The starting design is a 77-residue minibinder set against a bacterial N-acetyltransferase.

Target sequence: MCFIAEENERILGFACSFAYRGGGVFKDTLETSVYLDPESKGRGLGSRLYETLFNHLGNESIHRVVVGIALPNEGSVALHRKFGFEDIGIFDEYAFYKDKFRSSLWMQKKMG

Starting binder: QSALRFRRLPPELAALYTDRRAVREQEKRPGPRFQPTPALAKAARDYVDAVKNNPNDKEKIAAAFLRLIQEYRRAYR

Predicted complex (target, then binder):
């Protein structure tokens, strides 16, 4: 399920939910992703996108939602905490791309 | 008259970007209501490949997904 924020035919951002690891034993767990165009930050669009997404997800039987946030990204972390996500842990320097080791914070929201 | 809008992407589009096999099946099954253009199908494949090759490169994945959305809008607007 995906929602986009759009203004004057420009896409300002999106929020989506996906099956976690293809479903199966994880069928009651979703993964989410939020993106905002850098010039559109500071307008509350992340909150509005997540409000829209979670209002629609509230009509489905969902147990957990998870997210991995590439660090640093204080704005995304704050947004997710606002929506009831709790920190699970950091995978420190576990990915290598663009000539640098990268970390992610993983967070979880309980839906039920 | 600027209008900020929040729009849901159609479920048919989700099949194109959640499974590389689904993209190939859509290309083989022409339907009267939802048949991806060649450009949309390519954008969907590029997105799936970006996620598969480096799920941690969030900027590259987002750029590929934005391209996918743009091609959808071009084909169906």
């Amino acid at each position: 399920m995906c929602f986009i924020a759009e203004e004057n035919e420009r896409i300002l951002g999106f929020a989506c939910s996906f099956a976690y690891r293809g479903g199966g034993v994880f069928k009651d767990t979703l993964e989410t992703s939020v993106y905002l165009d850098p010039e559109s930050k500071g307008r509350g669009l992340g909150s509005r996108l997540y409000e829209t997404l979670f209002n629609h997800l509230g009509n489905e039987s969902i147990h957990r939602v998870v997210v991995g946030i590439a660090l640093p990204n204080e704005g995304s972390v704050a947004l997710h905490r606002k929506f009831g996500f709790e920190d699970i842990g950091i995978f420190d320097e576990y990915a290598f791309y663009k000539d640098k080791f990268r970390s992610s914070l993983w967070m979880q929201k309980k839906m039920g | 008259q600027s209008a900020l809008r929040f729009r849901r992407l159609p479920p048919e589009l989700a099949a194109l970007y959640t499974d590389r096999r689904a993209v190939r099946e859509q290309e083989k099954r022409p339907g009267p209501r939802f048949q991806p253009t060649p450009a949309l199908a390519k954008a969907a494949r590029d997105y799936v490949d970006a996620v598969k090759n480096n799920p941690n490169d969030k900027e590259k994945i987002a750029a590929a997904f934005l391209r996918l959305i743009q091609e959808y809008r071009r084909a169906y607007r």

The binder's short strand pairs with the target's sheet, with R5, R7 and the following L9 making backbone hydrogen bonds to target E6, I4 and C2. The binder's fourth helix lays A62, F65, L66 and I69 across the sheet, while its D57 forms a salt bridge with target K98. All structures here are computed, and every outcome comes from comparing modelled interfaces, with nothing measured. Each mutant is judged against the baseline, the best design so far.

What happens if we change the binder's Q to L at position 1, R to F at 5, F to E at 6 and R to I at 8? Q1 grazes target N8, R5 pairs with target E6, F6 packs against target A5, R48 and L49, and R8 rests on target M1 and F3.

Prediction: The modelled interface deteriorates sharply, and the binder has no reliable placement. Putting a charge into the largely nonpolar site of F6 is a plausible cause, but the four edits cannot be separated.

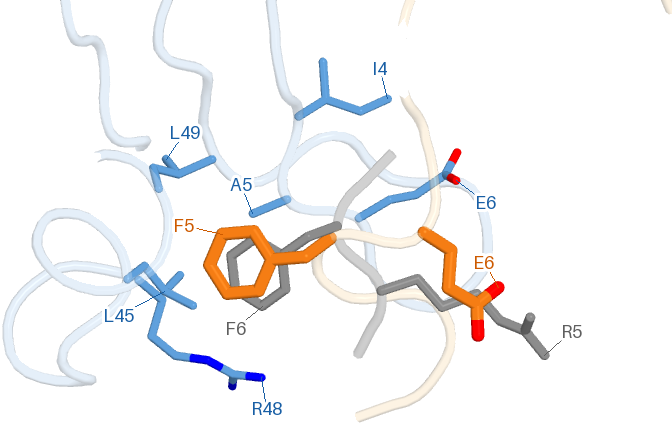
F to E at 6 and R to F at 5 near target A5, E6, R48 and L49, with old side chains gray, new ones orange and target residues blue. These views use one predicted model apiece and draw its polar contacts as dashes; the discussion ignores those that don't recur across predictions.

What about P to E at position 38, in the third helix, where proline has no lasting contact with the target?

Prediction: The modelled interface improves, and this mutant becomes the baseline. E38 makes no lasting contact either. Elsewhere, binder A14 now meets target C2 and binder Y17 meets target F14 and C16, while binder N56 loses hydrogen bonds to target Y94 and Y97. The edit may act indirectly, by changing how the helices settle.

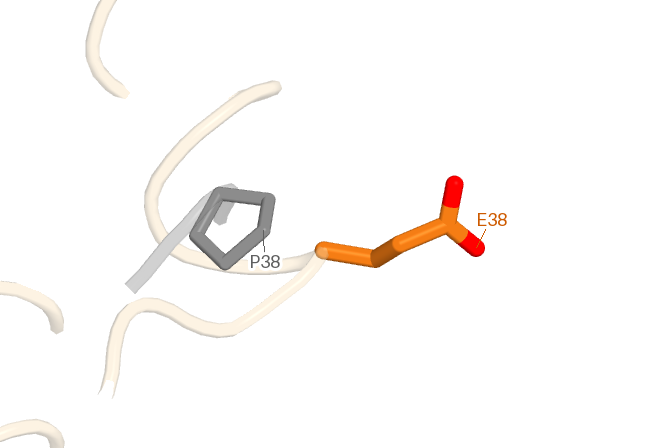
P to E at 38, with the old binder laid onto the new pose and no target residue close enough to draw.

Suppose we combine A to P at position 3, G to P at 31, T to S at 37 and E to A at 59? A3 brushes target E6, E7 and N8, E59 now only skims target Y35, and the other two make no steady contact.

Prediction: This improves the modelled interface, and all four edits join the baseline. The new residues still touch little, but binder S2 gains backbone hydrogen bonds to target N8 and binder L4 packs against target E7. Some contacts go, including the salt bridge from binder K58 to target E31. Prolines may steady the loops, though no single edit can take the credit.

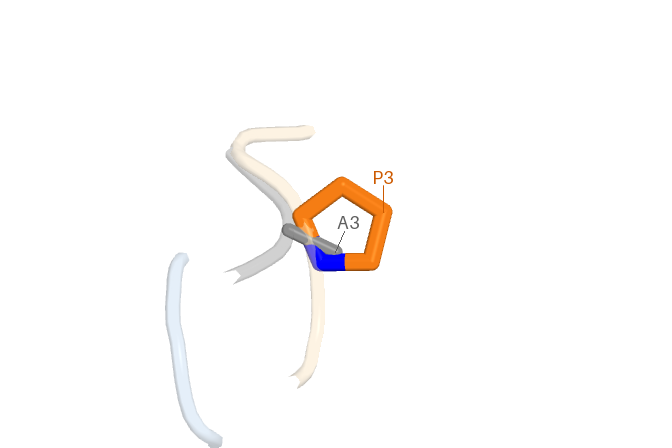
A to P at 3, with no target residue near enough to draw.

Does A to S at position 63 matter, where the fourth helix just reaches target Y35?

Prediction: The modelled interface is essentially unchanged, so A63 stays. Serine grazes Y35 just as lightly, and its hydroxyl apparently finds no partner.

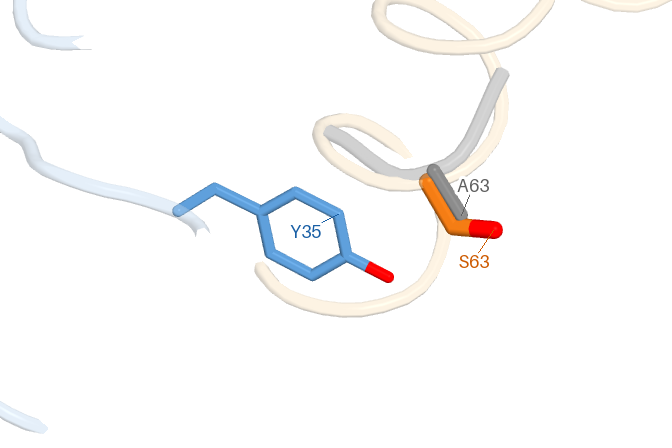
A to S at 63, beside target Y35.

And S to Y at position 2, a loop residue whose backbone bonds to target N8?

Prediction: The modelled interface holds level, and S2 remains. Tyrosine keeps the bonds and adds packing against target E9, which seems to count for little at this edge.

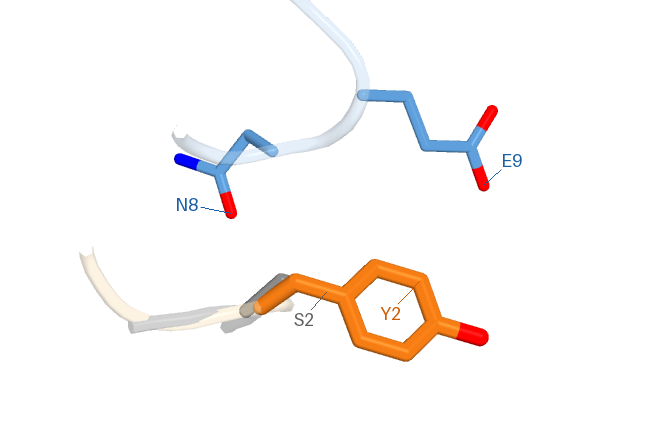
S to Y at 2, with target N8 and E9.

What does F to D at position 6 do, replacing the ring that lies against target A5, R48 and L49?

Prediction: The modelled interface deteriorates greatly, and the binder shifts. Aspartate forms a salt bridge with target R48 and a hydrogen bond to target T52, but leaves A5 and L49. Binder S2 and L4 also lose their contacts with target N8 and E7. The new polar bonds probably cannot repay the loss of a large nonpolar ring between the target's strand and helix.

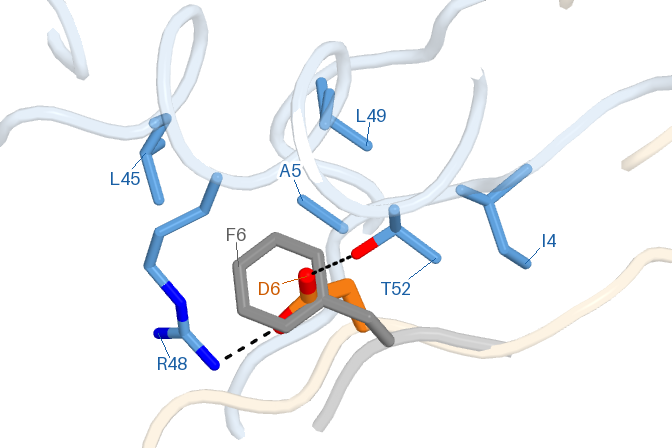
F to D at 6, among target A5, R48, L49 and T52.

How do Q to M at position 1, T to S at 18, V to I at 48 and N to D at 56 fare together? Q1 and N56 lightly touch target N8 and Y97 respectively, T18 packs against target F18, and V48 has no steady partner.

Prediction: The modelled interface deteriorates, and the edits are dropped. Methionine packs against N8 and the other positions keep much the same contacts, so these do not explain the decline.

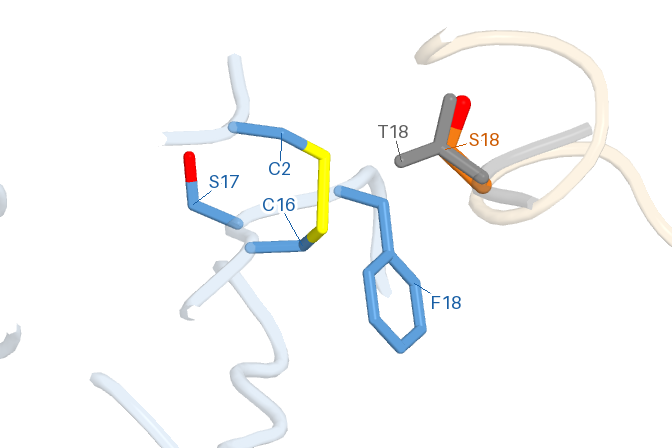
T to S at 18, near target C16, S17 and F18.

Now, what of Q to Y at position 1, A to M at 62, A to M at 63 and F to V at 65? Q1 skims target N8, A62 sits against target Y35 with A63 just in reach of it, and F65 rests on target F14.

Prediction: A large deterioration follows, with no dependable model of the complex. The methionines may crowd Y35, or valine may leave a gap over F14, but neither idea is tested alone.

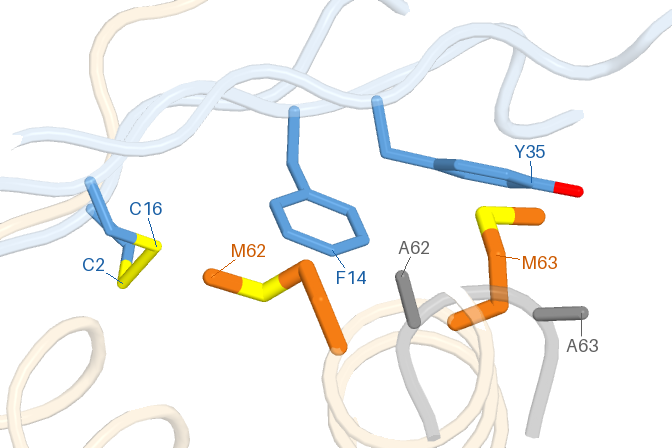
A to M at 62 and 63 near target F14 and Y35, with the mutant laid onto the earlier design's pose.

What if we change K to Q at position 58, where lysine now only brushes target E31 and G68?

Prediction: Little changes in the modelled interface, and K58 is kept. Glutamine makes no steady contact, suggesting that this charge contributes little.

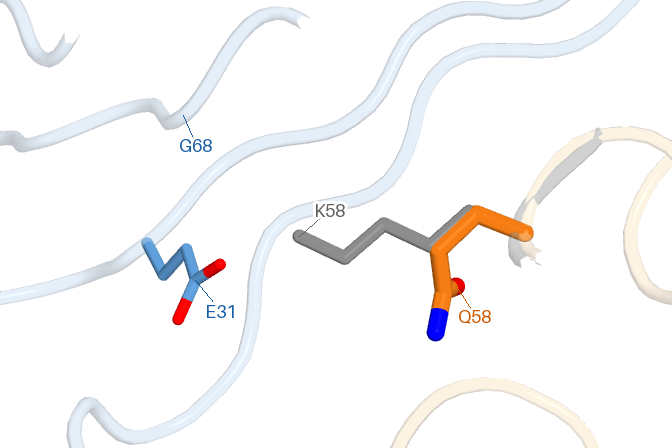
K to Q at 58, near target E31 and G68.

What comes of Q to F at position 26, in the second helix, where glutamine has no steady target partner?

Prediction: The modelled interface improves, and F26 enters the baseline. It has no steady target partner either, so the contacts leave the gain unexplained. An effect on the binder's own fold is one possibility.

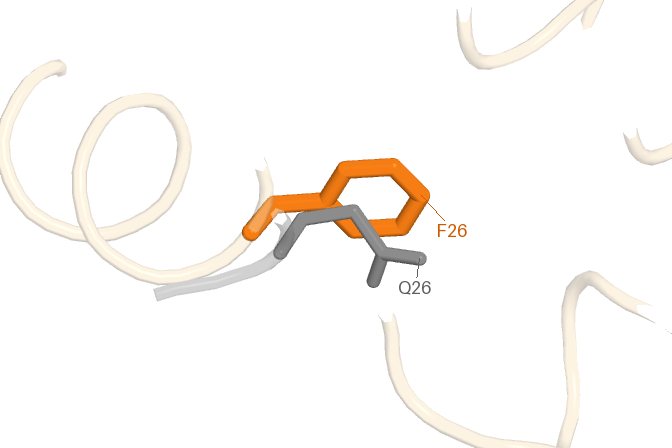
Q to F at 26, with no target residue within drawing range.

How about Q to S at position 70? This fourth-helix glutamine hydrogen-bonds to the backbone of target E9 and I11 and packs against I11.

Prediction: The modelled interface stays about the same, and the baseline keeps Q70. The shorter serine loses both bonds and only grazes I11, so those bonds appear dispensable.

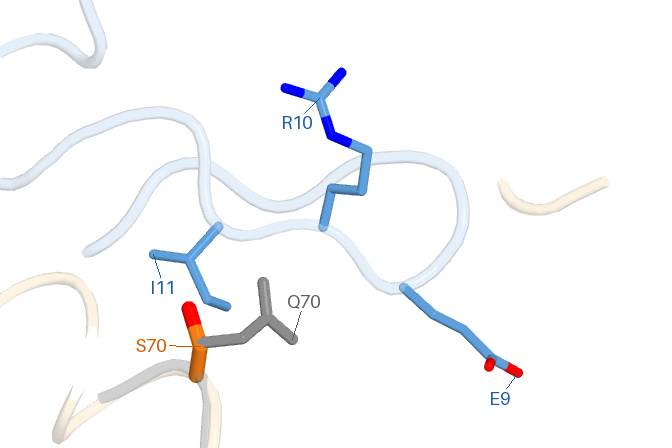
Q to S at 70, beside target E9, R10 and I11.

Where do A to W at position 63, I to V at 69, R to Y at 73 and R to H at 77 take us? A63 skims target Y35, and I69 packs against target I4, I11 and F14. R73 lies on target I11 and forms a salt bridge with target E6, while R77 forms one with target E9.

Prediction: The modelled interface deteriorates, so the baseline stands. Tryptophan packs against Y35 and tyrosine against I4, but valine no longer reaches F14 and both salt bridges vanish. Lost charge pairing and thinner packing may each contribute.

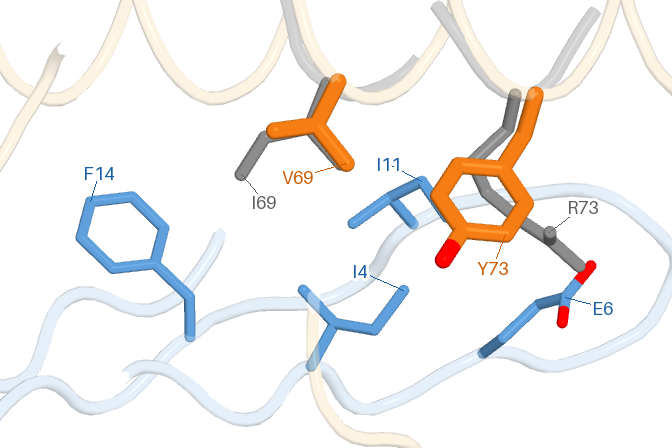
I to V at 69 and R to Y at 73, with target I4, E6, I11 and F14.

What about F to H at position 6, setting a different ring against target A5, R48 and L49?

Prediction: Here the modelled interface deteriorates, and F6 stays. Histidine touches the same residues, although binder S2 loses its backbone pairing with target N8. As the aspartate also suggested, this site seems to prefer a large nonpolar surface, and histidine is smaller and more polar than phenylalanine.

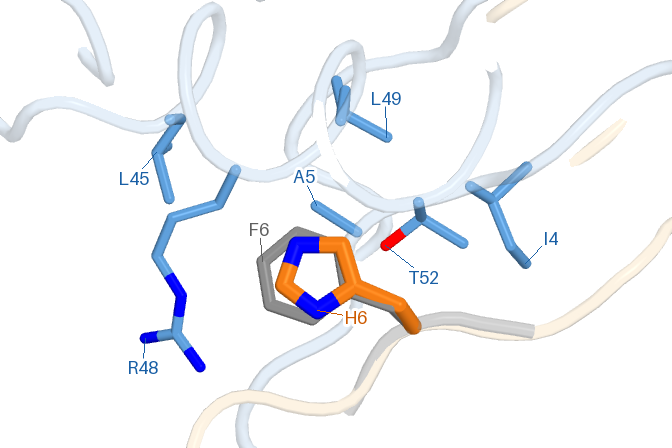
F to H at 6, among target A5, L45, R48 and L49.

What follows from F to S at position 6, R to E at 8, F to Y at 65 and R to K at 77? On the target, F6 contacts A5, R48 and L49, R8 contacts M1 and F3, F65 contacts F14, and R77 has its salt bridge with E9.

Prediction: The mutant is set aside because the modelled interface deteriorates. Serine trades the ring's contacts for target T52, glutamate keeps only F3, tyrosine stays on F14, and lysine merely brushes E9. Binder L4 picks up target A5 and R48, while binder S2 loses its backbone pairing with target N8. Removing the ring fits the earlier results, though the other edits may share the blame.

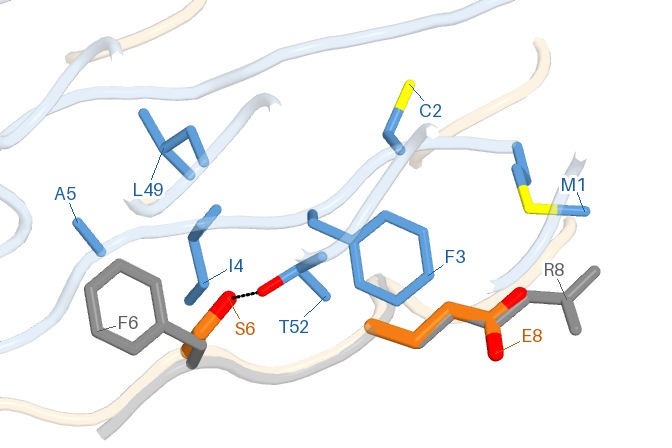
F to S at 6 and R to E at 8, near target M1, F3, A5, L49 and T52.

Does Q to N at position 1 make a difference, given that this terminal residue now packs against target N8?

Prediction: The modelled interface hardly moves, and Q1 remains. The shorter asparagine only skims N8, a contact that seems to carry little weight.

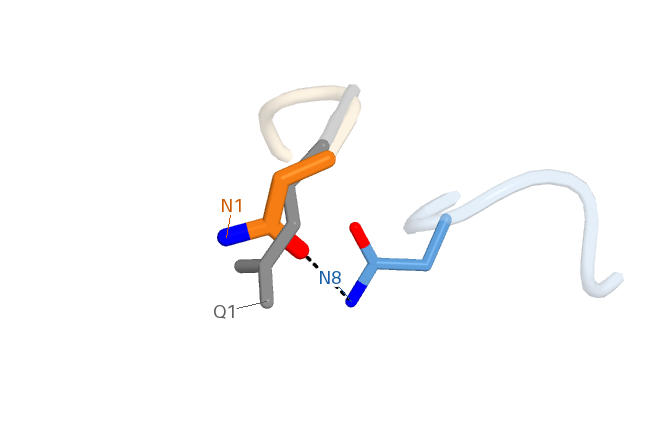
Q to N at 1, next to target N8.

What if we go back from P to A at position 3, where proline lightly touches target E6 and E7?

Prediction: There is no clear change in the modelled interface, so P3 stays. Alanine also grazes target N8, while binder S2 loses its hydrogen bonds to that residue. Proline may help arrange those bonds, but neither it nor they appear essential.

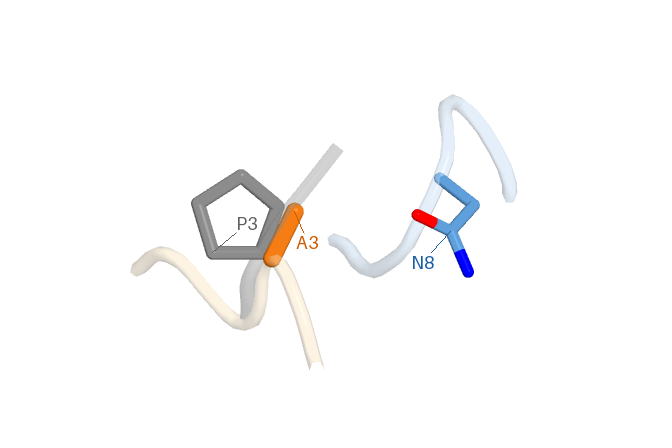
P to A at 3, near target N8.

How does Y to V at position 17 play out? This first-helix tyrosine packs against target F14, C16 and S33 and hydrogen-bonds to S33.

Prediction: Deterioration is the result for the modelled interface, and Y17 is retained. Valine keeps only C16. It probably lacks the reach to cover this patch, and it has no hydroxyl to offer S33.

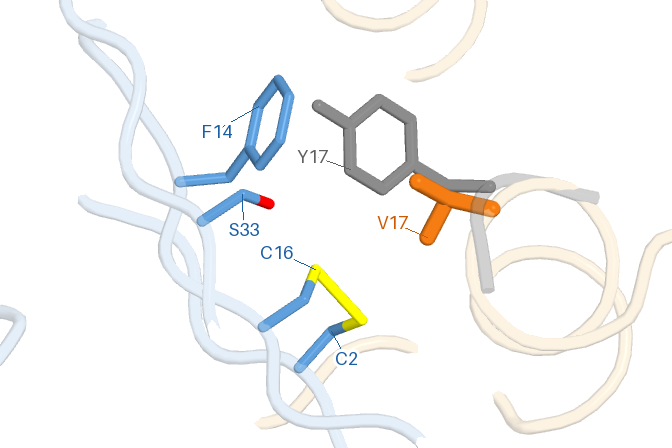
Y to V at 17, with target F14, C16 and S33.

And R to Q at position 7, a strand residue that pairs with the backbone of target I4 and packs against it?

Prediction: The modelled interface is much as before, leaving R7 in place. Glutamine loses the packing but keeps the backbone bond, which is likely the more important part.

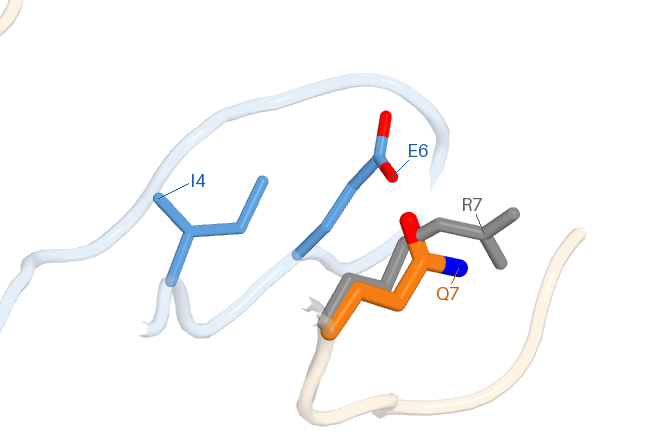
R to Q at 7, beside target I4 and E6.

What do we get from F to L at position 6, A to N at 14, A to E at 63 and L to N at 66? On the target, F6 meets A5, R48 and L49, A14 meets C2, A63 brushes Y35, and L66 spans I11, G13, F14, Y35 and D37.

Prediction: The modelled interface deteriorates heavily, and the baseline is unchanged. Leucine loses A5, N14 only grazes target M1, E63 has no steady contact, and N66 keeps just I11. Binder Y17 also slips from target F14 and S33 toward C2. Polar side chains on a nonpolar face are a likely cause, but no edit is isolated.

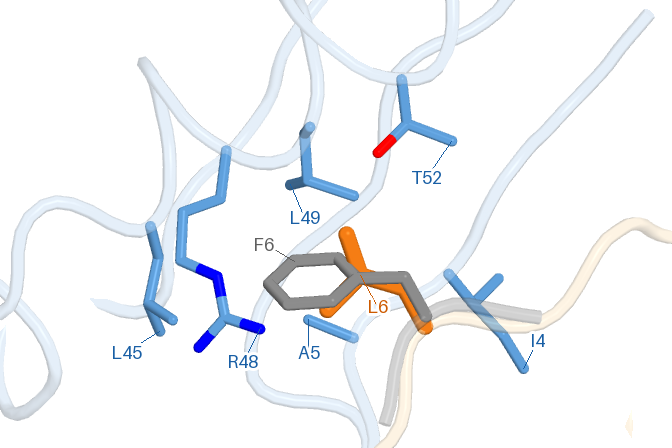
F to L at 6, among target A5, R48 and L49.

The best design is therefore the mutant that added Q to F at position 26. It also carries P to E at 38, A to P at 3, G to P at 31, T to S at 37 and E to A at 59. Its modelled interface is confidently predicted and greatly improved over the start, although none of these residues makes more than glancing contact with the target.

Final binder: QSPLRFRRLPPELAALYTDRRAVREFEKRPPPRFQPSEALAKAARDYVDAVKNNPNDKAKIAAAFLRLIQEYRRAYR

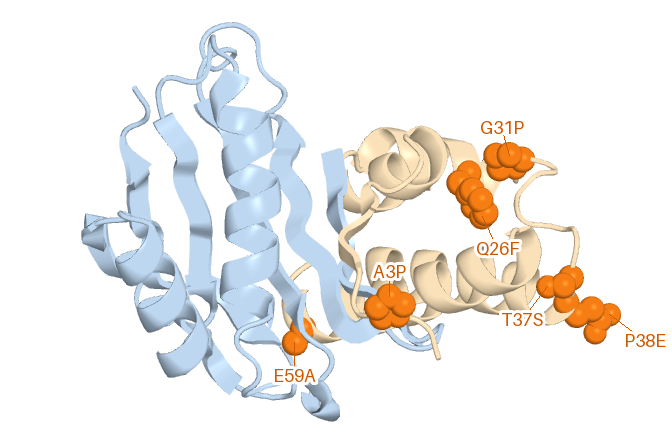
The final complex, with the target pale blue, the binder pale orange and side chains that differ from the start as orange spheres.

So what does this target want? The predictions favor a binder strand paired with target C2, I4 and E6, with phenylalanine at position 6 against target A5, R48 and L49. They also favor tyrosine at 17, reaching target F14, C16 and S33. Single edits support both side chains.

With less certainty, since the evidence comes from combined edits, they favor a small residue at 62 and large nonpolar ones at 65, 66 and 69 over target I4, I11, F14 and Y35. The same caution applies to arginines at 73 and 77, facing target E6 and E9. Positions 1, 2, 3, 7, 58, 63 and 70 tolerate the single edits tried, and positions away from the interface are worth exploring.

The predictions argue against a charged or polar residue at 6, a short side chain at 17, and probably polar residues where the helices cover the target's nonpolar sheet.